User: The target is PTS sugar transporter subunit IIB, from Bacillota.

Target sequence: MIHIGMFCFAGMSTSVLVSRMNEYAAKKGIACSIEAYPETEVANKAKDLDIVLIGPQIKYMRKRIEQICSPLNVKVMVVSNVDFGRMDAAHVLDEALKLIEAV

Starting minibinder: SFENLSEEEKEKEVFKLVRKLMMRFEKYVMENRELYLSLLKNPKGAEIYDKAIDRRNEAAEEALENLDLEKLRKDFEKIWEEFKEAVKKFLESQ

In silico complex, binder last:
Amino acid sequence: MIHIGMFCFAGMSTSVLVSRMNEYAAKKGIACSIEAYPETEVANKAKDLDIVLIGPQIKYMRKRIEQICSPLNVKVMVVSNVDFGRMDAAHVLDEALKLIEAV
Amino acid sequence: SFENLSEEEKEKEVFKLVRKLMMRFEKYVMENRELYLSLLKNPKGAEIYDKAIDRRNEAAEEALENLDLEKLRKDFEKIWEEFKEAVKKFLESQ
């Protein structure tokens, strides 16, 4: 089971994207679980995750998030502005999973 | 005053202001969702949207490195005004 955390400001749009990602994963038979968290929770949640997704509005936190995640061997990806704006759940999840497959 | 704060306290204040300003932008986009969805359908419109987000993040990153609240406020205001102008010109060209 791959555990994915999507971190952004609290809000309905992040929840919709995550819900669509879980629906897509179920449809494709992908063994993953995606949850949305506020941007302040990275340090508390990272040790329980395989992949951390950074919402585009918090890209300014990328270096700090990578510093938390790198020692934990947690993969980090920034969700593109357009994917987030369009809520392209399939593309987001497919790109995220490549981080695990690339090793 | 901000100038008298420790470096750690200054960083917290910068994070708070960045969060506040980014959330105001996000709220505005959500309130005008139909406009921004139509903008995203066109590659030129998507580029305008993309650039505004990137510029705000760059300004936030710089402010966190330099601990400079006043420049952050000025940068965000400038980025916002330029974004609105770019959207207006794009819509007039359609």

All structures and binding effects here are computed predictions, not measurements.

Would changing E to L at position 26 and N to S at position 57 give me a better binder?

Advisor: No, it is predicted to be worse. Binder N57 hydrogen-bonds to the backbone of target P56, K59 and Y60, while the shorter serine reaches only Y60. Binder L26 cannot replace the glutamate's hydrogen bond to target Q57. Either loss could matter, and the start remains the running best.

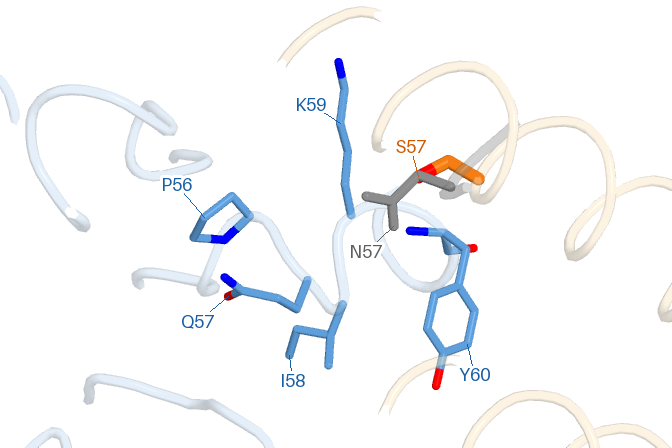
N to S at position 57, with the old side chain gray, the new one orange, and target P56 through Y60 blue. In every panel, a dashed line is a polar contact in that particular model; a bond that most other predictions lack is treated as absent in the text.

User: Classify the effect on binding of R to F at position 19, M to V at position 23 and N to Y at position 57.

Advisor: Sharply decreased, in the prediction. No reliable pose emerges, so the new contacts are unknown. Phenylalanine cannot form binder R19's salt bridge with target E39, and tyrosine may be too large for the spot where N57 meets the target backbone.

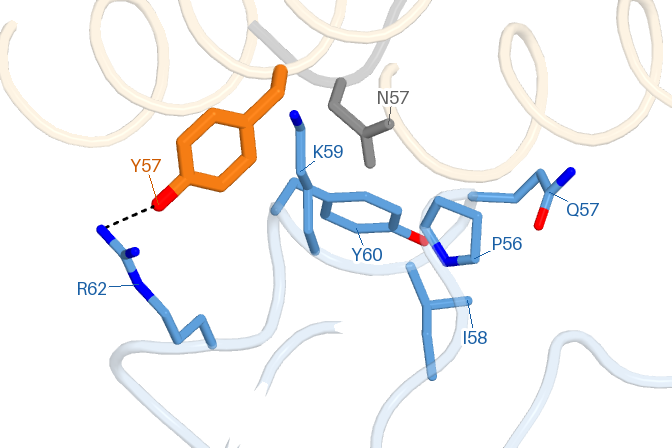
N to Y at position 57, beside target P56 through Y60 and R62.

User: With M to E at position 23, D to L at position 50 and L to F at position 64, is binding tighter than for the running best?

Advisor: No; predicted binding is weaker. Binder L50 still touches target N81 but loses the aspartate's hydrogen bonds, while E23 stays against target F9. Binder F64 reaches target R64 as E11 and F15 lose hold of it, so the ring may displace its neighbours.

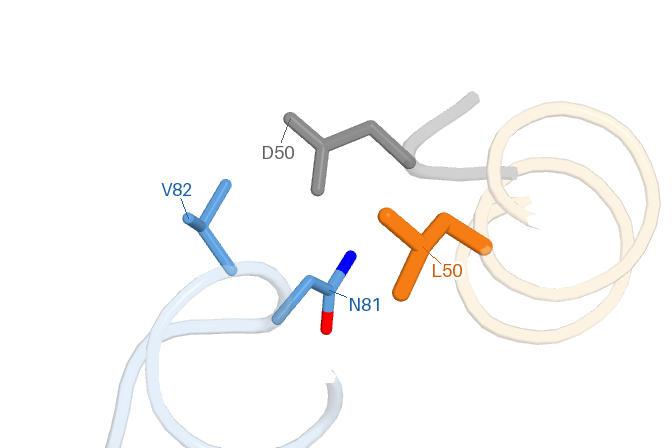
D to L at position 50, beside target N81 and V82.

User: Would E to V at position 11, I to V at position 53 and D to A at position 54 improve the binder?

Advisor: No, a worse binder is expected. Removing the two acids removes their salt bridges to target R64 and K59, and the smaller V53 no longer reaches target P56. Both charge pairing and packing plausibly contribute.

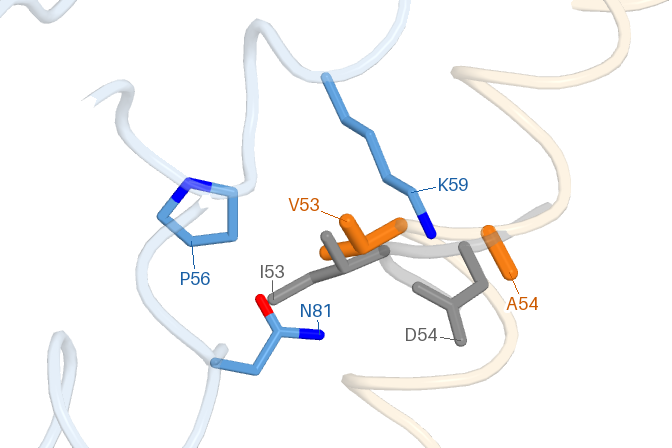
I to V at position 53 and D to A at position 54, with target P56, K59 and N81.

User: How does binding respond to F to L at position 15, R to M at position 19 and E to Y at position 61?

Advisor: It is predicted to fall steeply. Binder F15 lies against target Y60 and R64, whereas leucine only grazes Y60. Binder M19 keeps contact with target F9 but has no charge to pair with E39. Position 61 hardly touches the target either way.

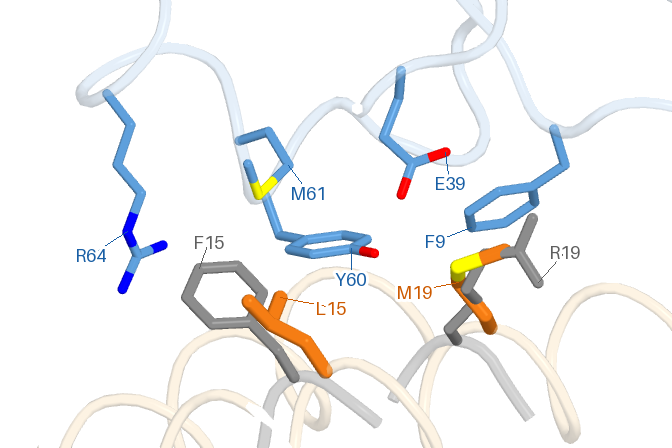
R to M at position 19 and F to L at position 15, with target F9, E39, Y60, M61 and R64.

User: Does the mutant with F to Q at position 15, R to K at position 19 and N to W at position 57 bind more tightly?

Advisor: No; modelled binding is far weaker, with no trustworthy pose. Lysine preserves the charge, so the likelier causes are losing binder F15's aromatic packing and forcing a bulky tryptophan against the target backbone.

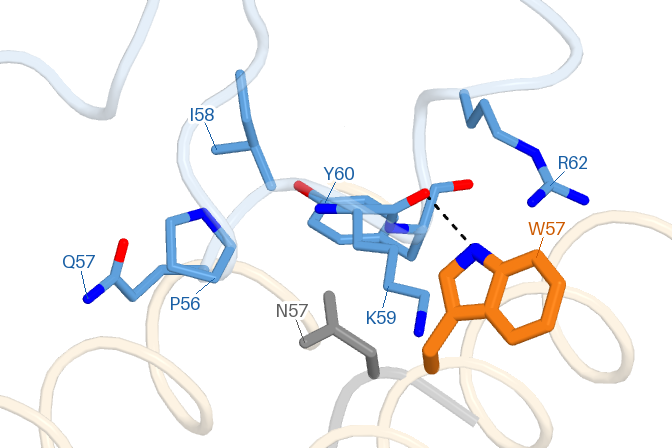
N to W at position 57, beside target P56 through Y60 and R62.

User: Would ordering R to W at position 19 with D to N at position 54 get me a better binder?

Advisor: No, a worse one, by prediction. Binder W19 still rests on target F9, but the salt bridge to E39 is gone. Neutral N54 loses the bridge to target K59 and the hydrogen bond to N81, suggesting that aspartate's shape alone is not enough.

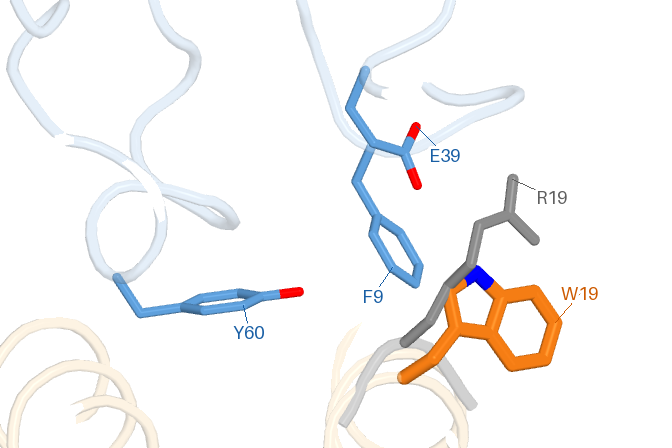
R to W at position 19, with target F9, E39 and Y60.

User: Classify the effect of D to P at position 50 and A to Q at position 60.

Advisor: Predicted binding is greatly decreased. Binder P50 makes no hydrogen bonds to target N81, and proline may distort the second helix. Binder Q60 touches target Y60 as alanine does, but binder F15 loses that ring, possibly through crowding.

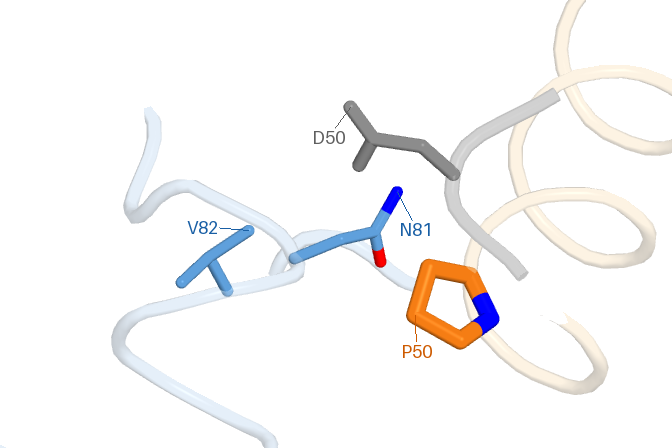
D to P at position 50, beside target N81 and V82.

User: Is binding tighter with M to L at position 22, D to L at position 50 and E to Q at position 61?

Advisor: No; it is computed to be weaker. Binder L22 retains methionine's contacts with target F9 and Y60, and position 61 stays marginal. The clearer losses are position 50's hydrogen bonds to target N81 and, farther away, binder E11's salt bridge and L40's hold on target G85 and R86.

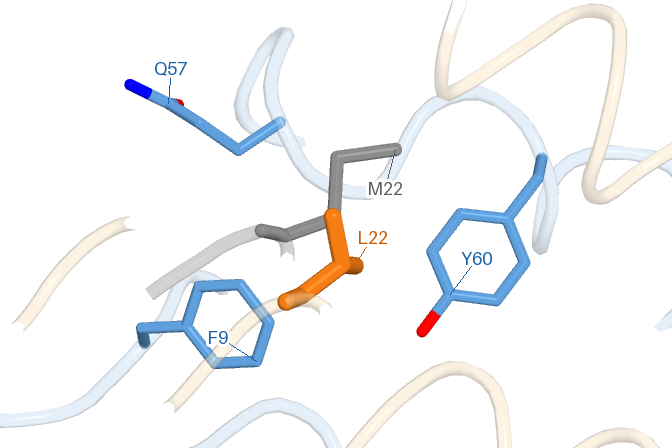
M to L at position 22, with target F9, Q57 and Y60.

User: Would A to N at position 46 and A to M at position 60 make a better binder?

Advisor: No, a much worse one is predicted. Binder N46 loses alanine's faint contact with target V82. Binder M60 sits on target Y60, but the pose shifts, and binder F15 again loses that ring. Together with the glutamine mutant, this hints that position 60 has little spare room.

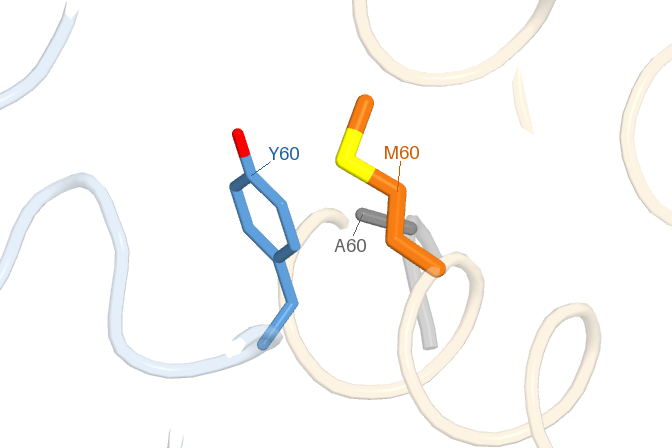
A to M at position 60, beside target Y60.

User: Is binding increased, decreased or unchanged by I to K at position 53 and L to E at position 64?

Advisor: Decreased, in the model. Binder K53 gains a hydrogen bond to target N81, and E64 a salt bridge to target R64. However, the binder shifts, separating its E11, F15 and R19 from target R64, Y60 and F9, respectively. The new polar contacts apparently do not repay those losses.

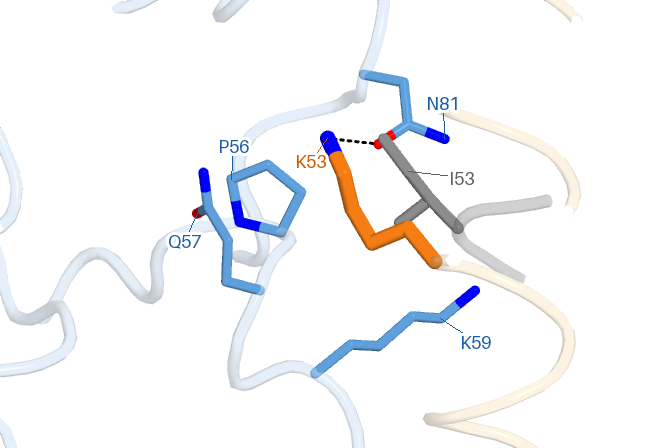
I to K at position 53, with target P56, Q57, K59 and N81.

User: Do M to K at position 22 and N to H at position 57 tighten binding?

Advisor: No; expected binding is far weaker, and the binder cannot be placed with confidence. Lysine brings a charge to where methionine nestles against target F9 and Y60. Histidine puts another ring at position 57, a feature of every mutant so far that lacks a reliable pose.

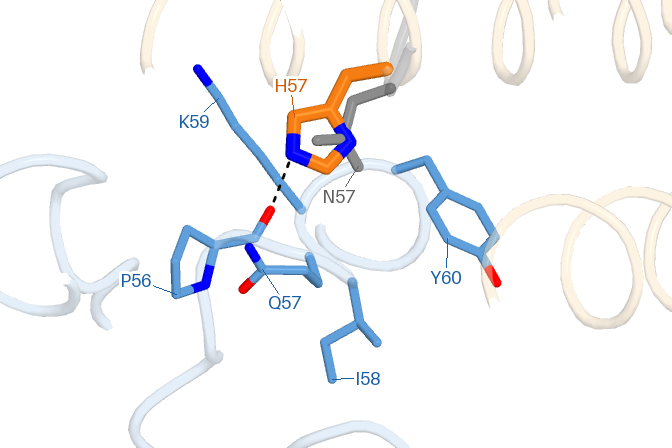
N to H at position 57, beside target P56 through Y60.

User: Would R to K at position 19 and Y to W at position 49 give me a better binder?

Advisor: Yes, a better binder is predicted, and both changes enter the running best. Binder K19 keeps arginine's contact with target F9 and salt bridge to E39, while W49 touches target N81 less than tyrosine does. Elsewhere, binder M23 and E26 gain target M12, and binder Y36 gains target G85, but D50 and D54 each lose a hydrogen bond to target N81. These mixed contacts do not clearly explain the gain.

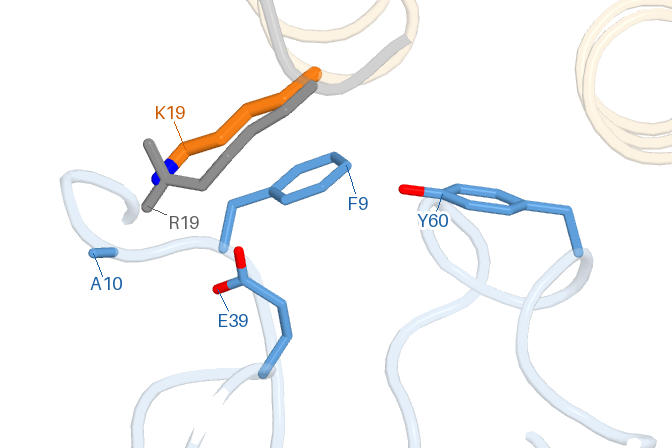
R to K at position 19, with target F9, A10, E39 and Y60.

User: Classify the effect of E to K at position 31, I to F at position 53 and W to F at position 80.

Advisor: Predicted binding is increased, and all three join the running best. Binder F53 keeps isoleucine's contacts with target P56 and N81 and adds Q57 and F84, suggesting that the ring fills this patch better. Binder W49 now packs against target N81 and hydrogen-bonds to its backbone, and binder E26 bonds to target S13. Positions 31 and 80 make no lasting target contact, so F53 is the likeliest contributor, though no mutant isolates it.

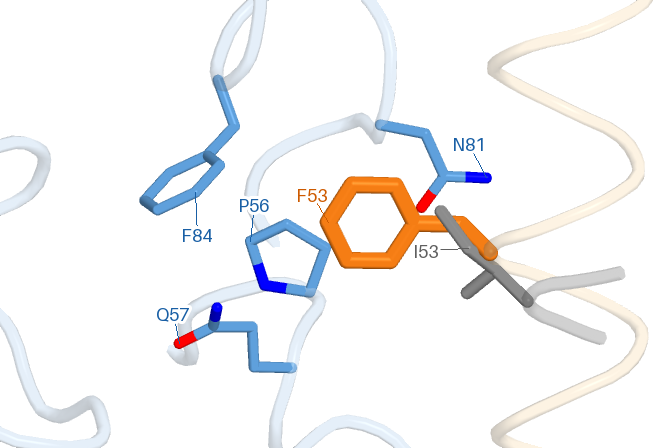
I to F at position 53, with target P56, Q57, N81 and F84.

User: With K to R at position 19 and E to D at position 26, does the mutant bind more tightly than the running best?

Advisor: No; predicted binding is weaker, so K19 and E26 stay. Arginine meets the same target residues as lysine, F9 and E39. The shorter D26 keeps a hydrogen bond to target Q57 but loses S13, so reach may matter, although the arginine could also contribute.

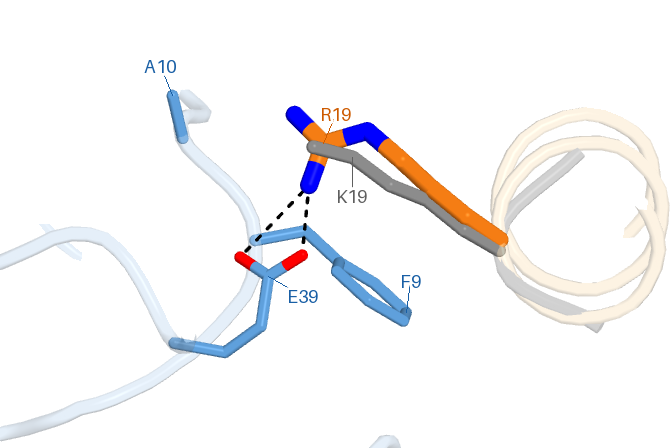
K to R at position 19, with target F9, A10 and E39.

User: Would I get a better binder from L to M at position 40 and L to M at position 64?

Advisor: No, the prediction is much worse, and neither is kept. Binder M40 adds contact with target V82 but loses the backbone hydrogen bond to R86. Binder M64 only brushes target Y60, where leucine packs against it. Branched leucine may seat these sites better than flexible methionine.

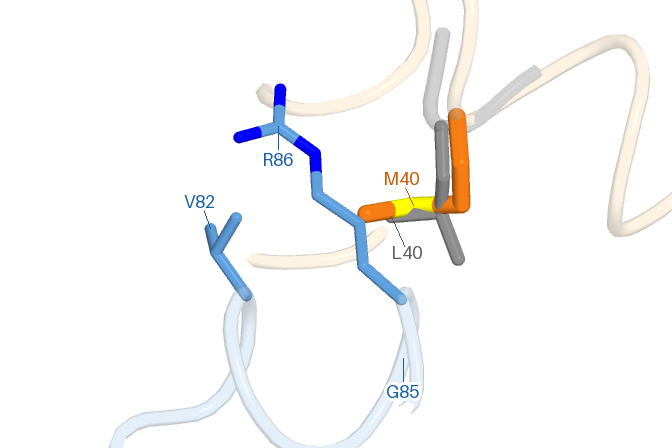
L to M at position 40, with target V82, G85 and R86.

User: What happens to binding with E to W at position 11 and D to F at position 50?

Advisor: It decreases greatly in the prediction. Binder W11 lies against target R64 without the salt bridge, and F50 against target N81 without the hydrogen bonds. Aromatic bulk seems a poor substitute for an acid beside these polar side chains.

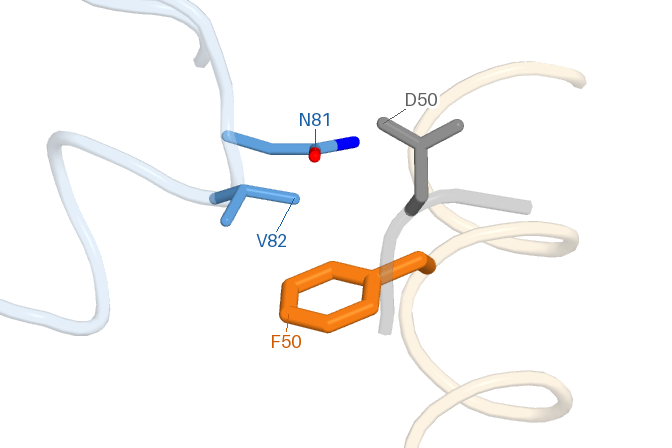
D to F at position 50, beside target N81 and V82.

User: Which design is best overall, and what does this target want?

Advisor: The best carries R to K at position 19, E to K at position 31, Y to W at position 49, I to F at position 53 and W to F at position 80. It is predicted to bind far better than the start, with a confidently modelled interface.

Final sequence: SFENLSEEEKEKEVFKLVKKLMMRFEKYVMKNRELYLSLLKNPKGAEIWDKAFDRRNEAAEEALENLDLEKLRKDFEKIFEEFKEAVKKFLESQ

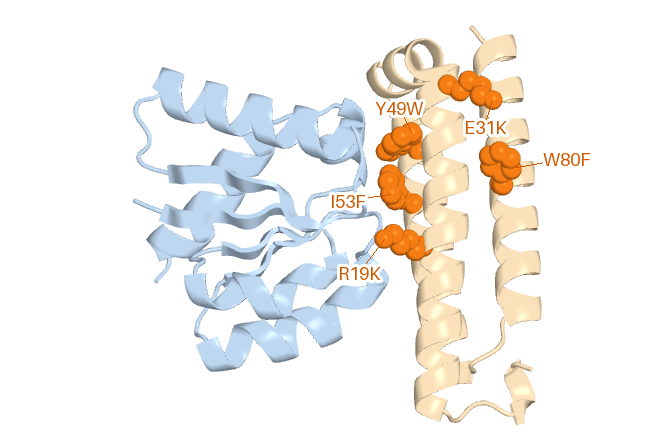
The final complex, with the target pale blue, the binder pale orange and the changed side chains as orange spheres.

Every mutant combines changes, so preferences at single positions are inferences. The predictions favor a nonpolar face over the target's aromatic rings: binder F15, V18, M22, a small A60 and L64 around target Y60, and M22 and M23 on target F9. They also favor aromatic F53 and W49 near target N81, and L40 against target G85 and R86.

Around that packing, they favor matched polar partners. Binder E11, K19 and D54 pair with target R64, E39 and K59, respectively. Binder E26 hydrogen-bonds to target S13 and Q57, D50 to target N81, and the compact amide of N57 to the backbone of target P56, K59 and Y60.

The predictions disfavor rings at position 57, longer side chains at 60, nonpolar replacements at 50, new charges in the nonpolar face, and giving up a salt bridge for packing alone.